User: I have a 77-residue minibinder for ribosomal RNA large subunit methyltransferase A from Pseudomonadota, possibly just one domain of it. How does the binder sit?

Target: MGSNAHLPVQTETLDSVLCMFGFPVVSEFARVLKSGGALLLVEAGPDHLRELREVIYPTLKPERSAEAEVPKGFTYHSSERVSYSLGLNGSKEIADLLAMTPHLYRASAEGRARAATLEMLVVTVDARIVVYTRI

Starting design: QELSYFLVRIRDRRTGKILMSLVVASRGPIRPEEVADILADMISPALGIPFRDAKVVPKGDVLELEVSDDDEERRRR

Predicted starting complex, target first:
């Protein structure tokens, strides 16, 4: 596992790139993909982790989906929304999930403290998968 | 924000053929055992690639997922 700023992958060798909940390095992804290859971007939907956000924040603002322009060197293929419930058992699983999100850094000390008292939480996974094809 | 990644190859268990090579990148760390579930549960339908009985096999800096071909198994029965 490594940093994706420069992938240790030759140009035009991969069939697909999957990038989840991160800031895509589009030029590097374009470099490594074969023509006709797929770039899949997974982005948070409006209800993603709502239950955790309700514990952390005093009020919820709607989660805005970034309007994505088609990345240079790609054509749009499809979008799909994936939604399901995920159970978190024990305060460690809840803390681990929080640490993987920007909410760790946005929350107040009080919000983080409320999350830390939980022994169980069922959260909504709400994700949008956008597929682009490499030209 | 920095992304972590795995280089992944999907191999047909029966033929040994590489079906796909890809990168899986994410904000925050990904555990190797999670890769098969992520691909099967969230991404396989989007790619149109059915996975069955996926097994994670680390090969140096690459994760291989050994998968079964459902159509091949059904034809044999």
């Amino acid at each position: 596992m490594g940093s994706n700023a420069h992938l240790p992958v030759q140009t035009e060798t991969l069939d697909s790139v999957l990038c989840m909940f991160g800031f895509p390095v589009v030029s590097e992804f374009a470099r490594v993909l074969k023509s006709g290859g797929a770039l899949l971007l997974v982005e948070a939907g409006p209800d993603h982790l709502r239950e955790l956000r309700e514990v952390i924040y005093p009020t919820l603002k709607p989660e805005r989906s970034a309007e994505a322009e088609v990345p240079k060197g790609f054509t749009y293929h499809s979008s799909e929304r994936v939604s399901y419930s995920l159970g978190l058992n024990g305060s460690k699983e809840i803390a681990d999930l929080l640490a993987m999100t920007p909410h760790l850094y946005r929350a107040s000390a009080e919000g983080r403290a409320r999350a830390a008292t939980l022994e169980m939480l069922v959260v909504t996974v709400d994700a949008r998968i956008v597929v682009y094809t490499r030209i | 924000q920095e992304l972590s990644y795995f280089l992944v190859r999907i191999r047909d268990r029966r033929t040994g053929k590489i079906l796909m090579s890809l990168v899986v990148a994410s904000r925050g760390p990904i555990r190797p055992e999670e890769v098969a579930d992520i691909l099967a549960d969230m991404i396989s339908p989007a790619l149109g690639i059915p996975f069955r009985d996926a097994k994670v096999v680390p090969k140096g800096d690459v994760l291989e997922l050994e998968v079964s071909d459902d159509d091949e198994e059904r034809r044999r029965r």

Model: Every structure and binding effect here comes from computation, with nothing measured. The binder's second strand pairs with a target strand, making backbone hydrogen bonds from S21, V23, A25 and R27 to the target stretch from D15 to M20. Its first strand lies against the target's N-terminal region, while I38, I43 and L47 in its first helix cover hydrophobic target side chains.

User: What happens with P29R, L39K and I43K together?

Model: Loop residue P29 grazes target M100. In the helix, L39 brushes target L18, and I43 rests on target L18 and I129. The candidate brings a large predicted loss, with no reliable docked structure. Putting lysines against a hydrophobic surface is a plausible cause, though the changes aren't separated.

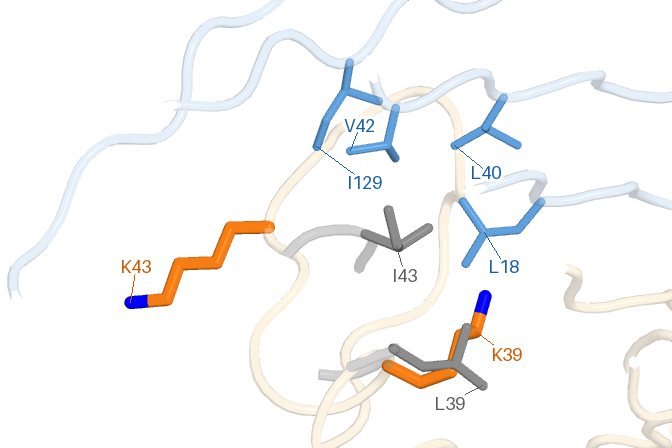
I43K and L39K, overlaid on the earlier design's pose, with old side chains gray, new ones orange and target L18, L40, V42 and I129 blue. Throughout, dashed lines are the polar contacts of just the one model drawn; a bond that most other predictions lack is treated as absent in the text.

User: What about E2N, S21K and R27P?

Model: Loop residue E2 has no consistent partner. S21 hydrogen-bonds to target D15 and S16, and R27 bonds to target M20 and touches P102. Predicted binding is essentially unchanged. N2 skims target S3 and N4, and K21 keeps the backbone bonds. P27, lacking an amide hydrogen, loses the M20 bond but meets target F21 and G22, which may compensate.

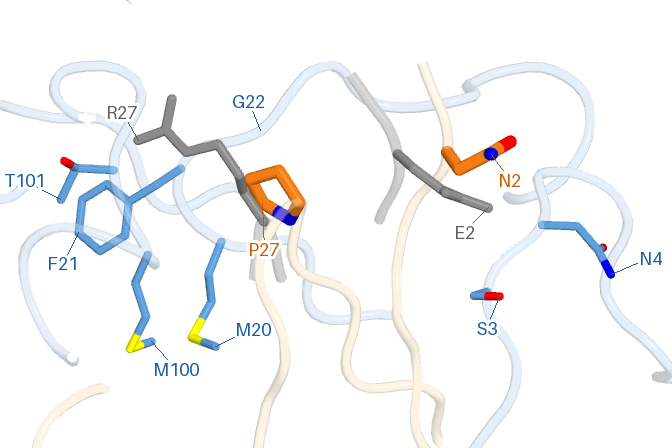
R27P and E2N near target S3, N4, M20, F21 and G22.

User: And S4W, in the first strand?

Model: S4 only grazes target M1. The candidate performs about the same in silico. The tryptophan finds no lasting target contact, so its extra surface seems to go unused.

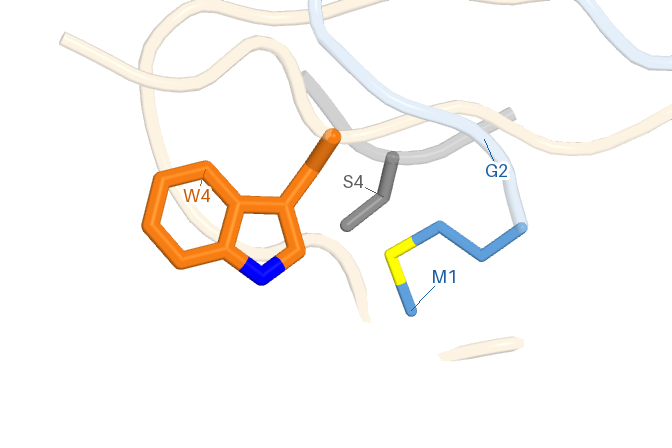
S4W beside target M1 and G2.

User: What does I38V do?

Model: I38 leans from the helix onto target M20. Affinity is expected to stay about level. Valine still reaches M20, suggesting that the missing carbon is dispensable.

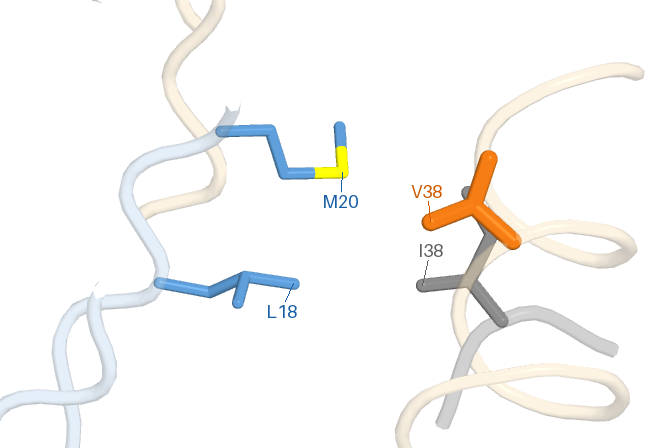
I38V with target L18 and M20.

User: How about Y5P?

Model: Y5, in the first strand, lies against target G2, L7 and P8. The change is predicted to impair binding. Proline keeps only the L7 contact; it offers less surface and probably disturbs the strand too.

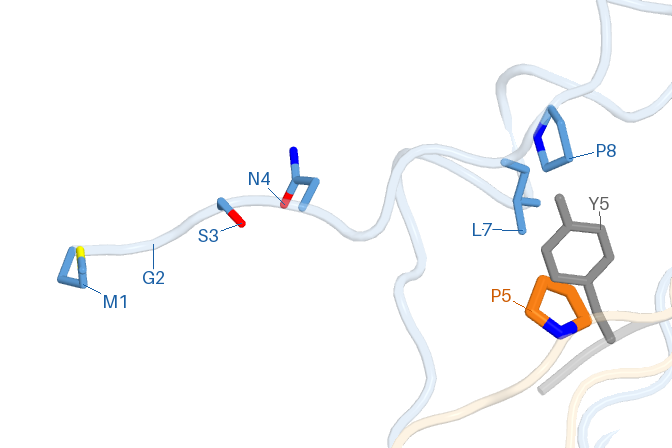
Y5P near target G2, L7 and P8.

User: What comes of A25V, P29K and M42H?

Model: A25 bonds through its backbone to target L18 and M20 and touches C19. P29 brushes target M100, and helix residue M42 skims target V82, Y84, A127 and I129. This candidate outperforms the start in silico and becomes the running best, carrying all three changes forward.

V25 keeps alanine's contacts and adds target F29, H42 settles on target Y84, and K29 still only brushes M100. Binder V23 also gains target V17. Fuller packing may explain the gain, but no single change can claim it.

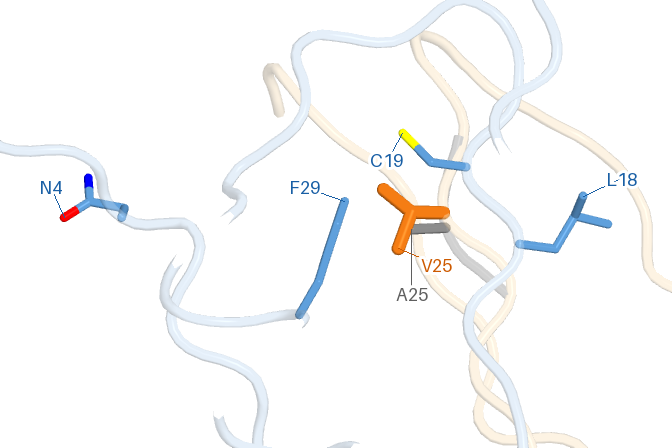
A25V among target L18, C19 and F29.

User: On that design, what about L22M, R27K and L47A?

Model: L22, in the pairing strand, rests on target S16. R27 now lies against target F23, M100 and P102, and L47 covers target L40. Together the changes are expected to reduce affinity sharply. M22 retains S16, but K27 only skims the target from M20 to F23, and A47 loses L40. Thinner packing at two sites probably contributes.

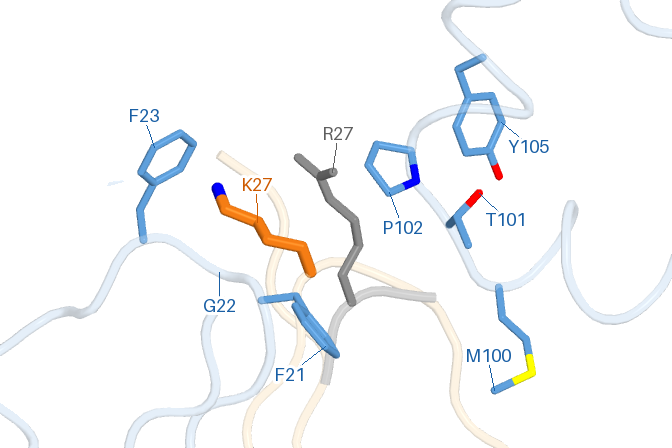
R27K near target F21, G22, F23, M100 and P102.

User: How does Y5P fare on the running best?

Model: Here Y5 touches target L7 and P8. The result is a predicted loss. Proline meets target G2, S3 and L7 but misses P8, while binder R27 loses target F23 and binder H42 loses target Y84. That fits a preference for tyrosine's broad ring on a regular strand.

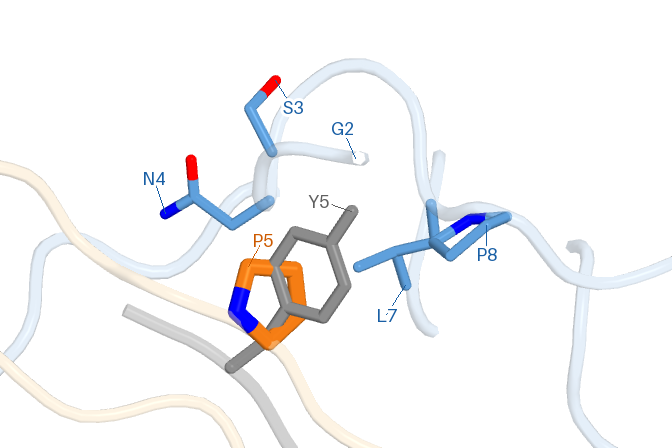
Y5P with target G2, S3, L7 and P8.

User: And S21M alone?

Model: S21 pairs with target D15 and S16 near the start of the binder's second strand. The candidate underperforms badly in silico. Those backbone bonds survive, but binder R27, H42 and I43 lose target P102, Y84 and I129 respectively, with I43 picking up L40. The binder may shift as a whole, though the local contacts don't show why.

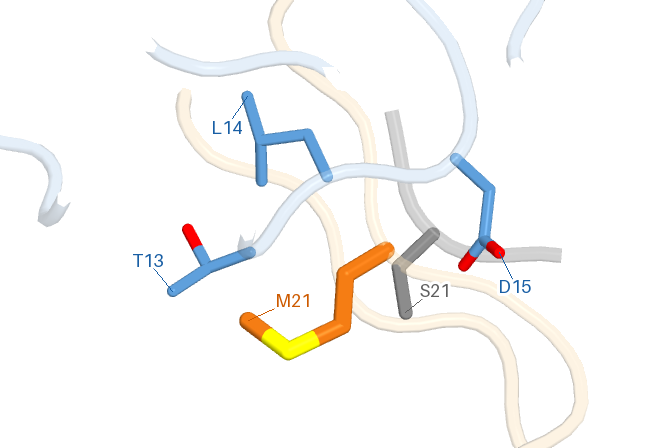
S21M beside target T13, L14 and D15.

User: What if S21R, R27P and L39A are combined?

Model: S21 bonds to target D15 and S16, R27 touches target F23, M100 and P102, and L39 brushes target L18. The combination is predicted to impair binding. R21 keeps the bonds, P27 rests only on target F21, and A39 has no steady partner. Binder Q1 gains target F23, but the helix loses target Y84 and I129. R27P was tolerated in an earlier combination, so it cannot simply take the blame.

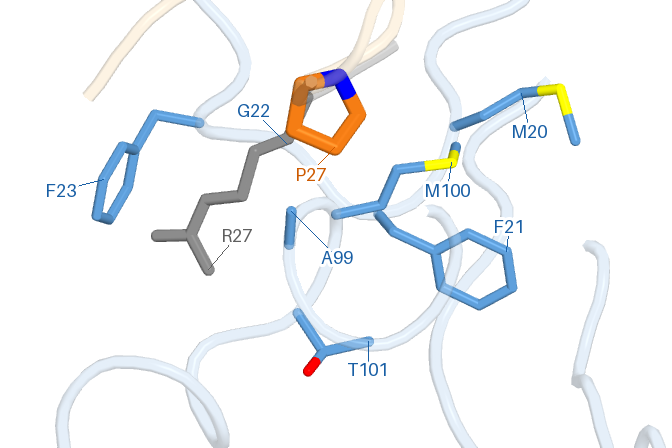
R27P near target F21, F23 and M100.

User: What about L22F?

Model: L22 sits against target S16, within the paired strands. A large loss is predicted, and no dependable complex emerges. The rigid aromatic ring may not fit where leucine does.

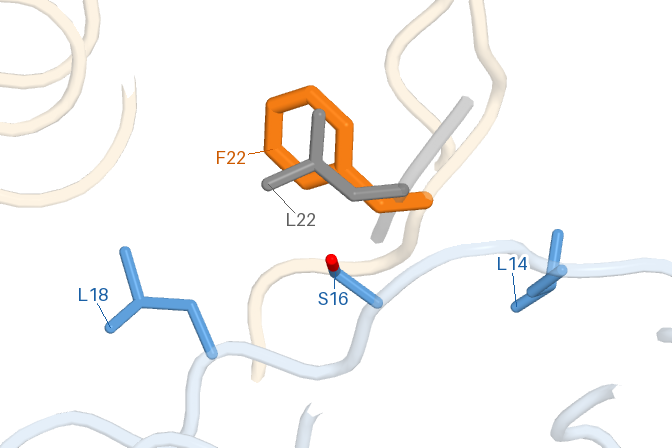
L22F with target L14, S16 and L18.

User: How do Y5E, R27K and I38V do?

Model: Y5 covers target L7 and P8, R27 meets target F23, M100 and P102, and I38 touches target M20. Affinity is expected to fall. E5 merely grazes target N4, L7 and P8, and K27 trades its packing for a backbone bond to target M20, which V38 and now binder S26 both touch. Since I38V was neutral earlier, the lost packing at 5 or 27 is more suspect.

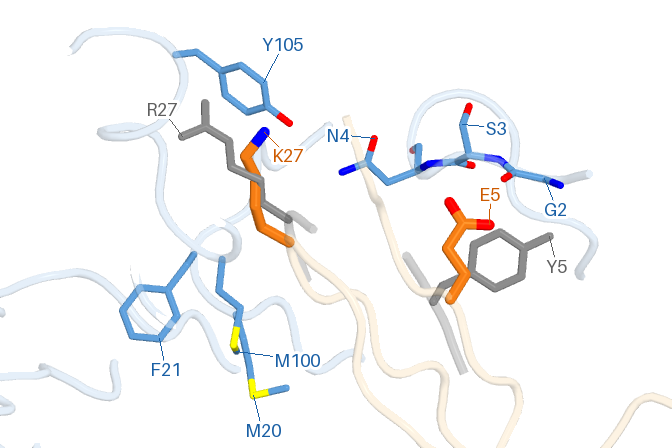
R27K and Y5E with target N4, M20, F21 and M100.

User: And L3A, V25T and R27E?

Model: L3, in the first strand, brushes target G22, F23 and V25. Binder V25 bonds to target L18 and M20 and touches C19 and F29, while R27 lies on target F23, M100 and P102. There is no clear predicted gain or loss. A3 skims target G2 and N4, T25 keeps its bonds but loses its packing, and E27 bonds to target M20 and touches P102. Preserved strand pairing may be enough here, which cautions against crediting valine for the earlier gain.

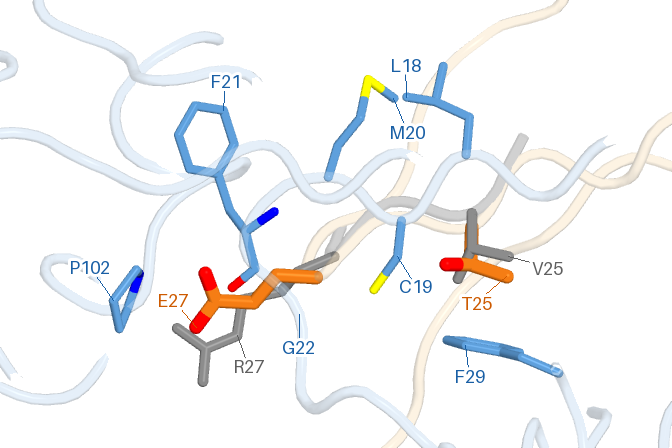
R27E and V25T among target C19, M20, F29 and P102.

User: What does I43V do?

Model: I43 spans target L18 and I129. The candidate underperforms in silico. Valine keeps L18 and meets target L40 but loses I129, suggesting that this hydrophobic patch needs isoleucine's extra reach.

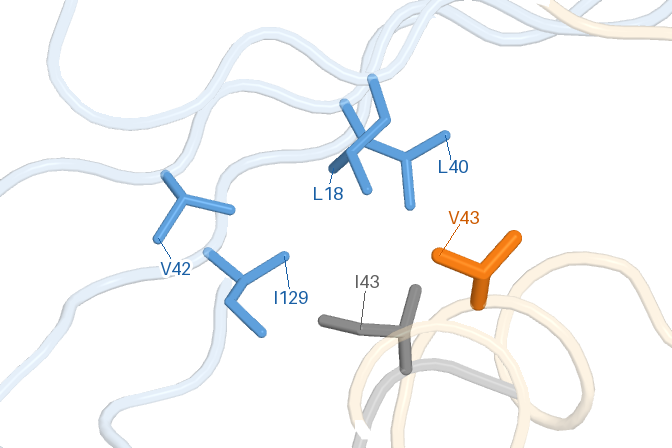
I43V with target L18, L40, V42 and I129.

User: What about M20W, K29R and I38M?

Model: Binder M20, in the pairing strand, touches target D15. K29 grazes target M100, and I38 rests on target M20. The set is predicted to impair binding severely. W20 keeps D15 and adds packing and a hydrogen bond with target S16, M38 keeps its partner, and R29 has none. However, binder R27 loses target P102 and binder I43 loses target I129, so the local gain may come at the expense of overall fit.

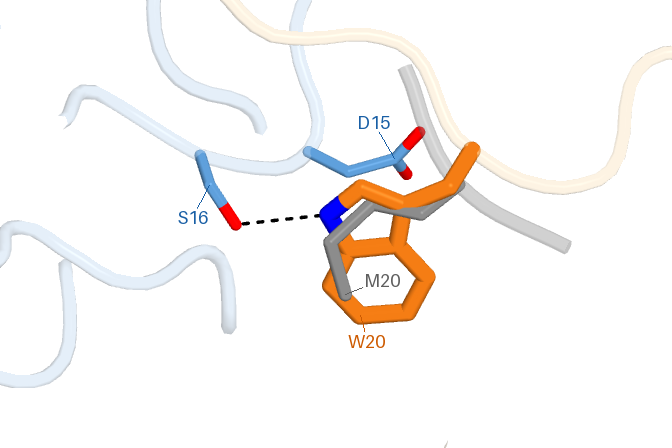
M20W beside target D15 and S16.

User: How does S21Y fare?

Model: S21 makes its backbone bonds to target D15 and S16. Tyrosine there is expected to reduce affinity greatly. The bonds remain, and binder R27 loses target P102. The contacts leave so large a drop unexplained, and size alone is a poor account, since lysine was tolerated in combination.

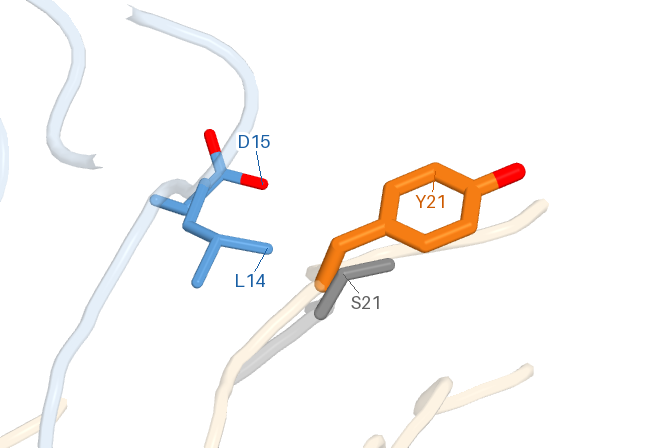
S21Y next to target L14 and D15.

User: And S26I, R27P and H42F?

Model: S26, in the pairing strand, skims target M20 and M100. R27 touches target F23, M100 and P102, and H42 rests on target Y84. This is a predicted loss. I26 sits more firmly on M20 and M100, P27 meets target F21 and M100, and F42 moves to target M20, V42 and I129. Binder I43 swaps target I129 for L40, so the phenylalanine may be displacing a useful neighbor.

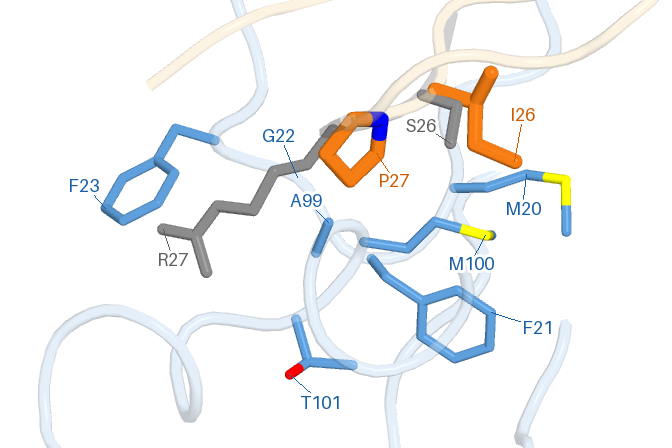
R27P and S26I near target M20, F21 and M100.

User: What happens with L3M?

Model: L3 makes only glancing contact with target G22, F23 and V25. The change is predicted to improve binding and is carried into the running best. Methionine settles against G22, perhaps because its flexible, unbranched chain can lie close to the glycine backbone.

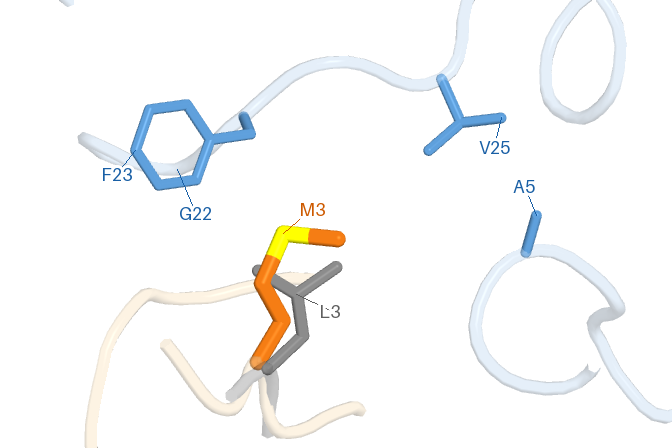
L3M with target G22, F23 and V25.

User: From there, what about S21N, R27N and L39A?

Model: S21 bonds to target D15 and S16, and L39 brushes target L18. R27 now bonds to the backbones of target M20 and F21 and touches T101 and P102. The candidate underperforms by a wide margin in silico. N21 keeps its bonds, while N27 keeps only the F21 bond and rests on target G22. A39 loses contact, binder H42 moves from target Y84 to I129, and I43 loses I129. Weaker anchoring of both strand and helix is a likely reason.

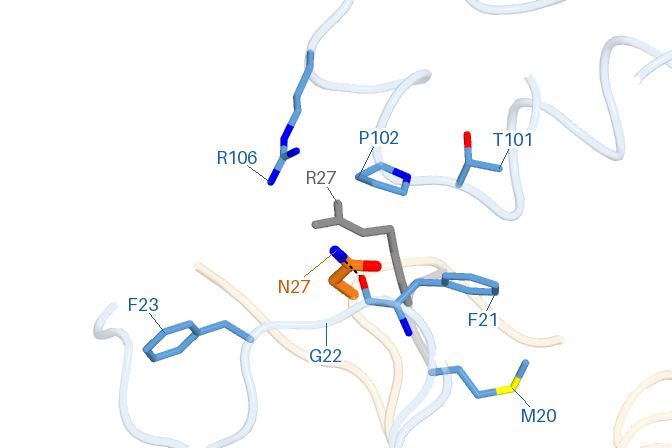
R27N near target M20, F21, G22, T101 and P102.

User: Which design is best overall?

Model: The one carrying L3M, A25V, P29K and M42H. It has a confidently modelled interface and a large predicted gain over the start.

Final design: QEMSYFLVRIRDRRTGKILMSLVVVSRGKIRPEEVADILADHISPALGIPFRDAKVVPKGDVLELEVSDDDEERRRR

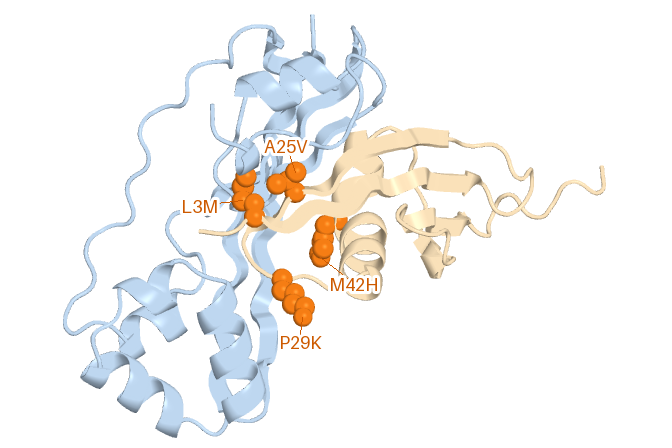
The whole final complex, with the target pale blue, the binder pale orange and side chains that differ from the start as orange spheres.

User: So what does this target want from a binder?

Model: The predictions favor a strand paired with target D15 through M20, using the backbone of binder positions 21, 23, 25 and 27, with hydrophobic packing on either side. They favor methionine at 3 against target G22, tyrosine at 5 over target L7 and P8, and isoleucine at 43 across target L18 and I129. Serine at 21 and leucine at 22 are the safest choices. Valine at 25, arginine at 27, histidine at 42 and leucine at 47 fit the best model, though none is tested alone, and 38 accepts isoleucine or valine.

They argue against proline at 5, methionine or tyrosine at 21, phenylalanine at 22, shortening 43 and, less certainly, charge on the helix's hydrophobic face. Extra local contacts tend not to pay when the binder loses its hold on target P102, Y84 or I129.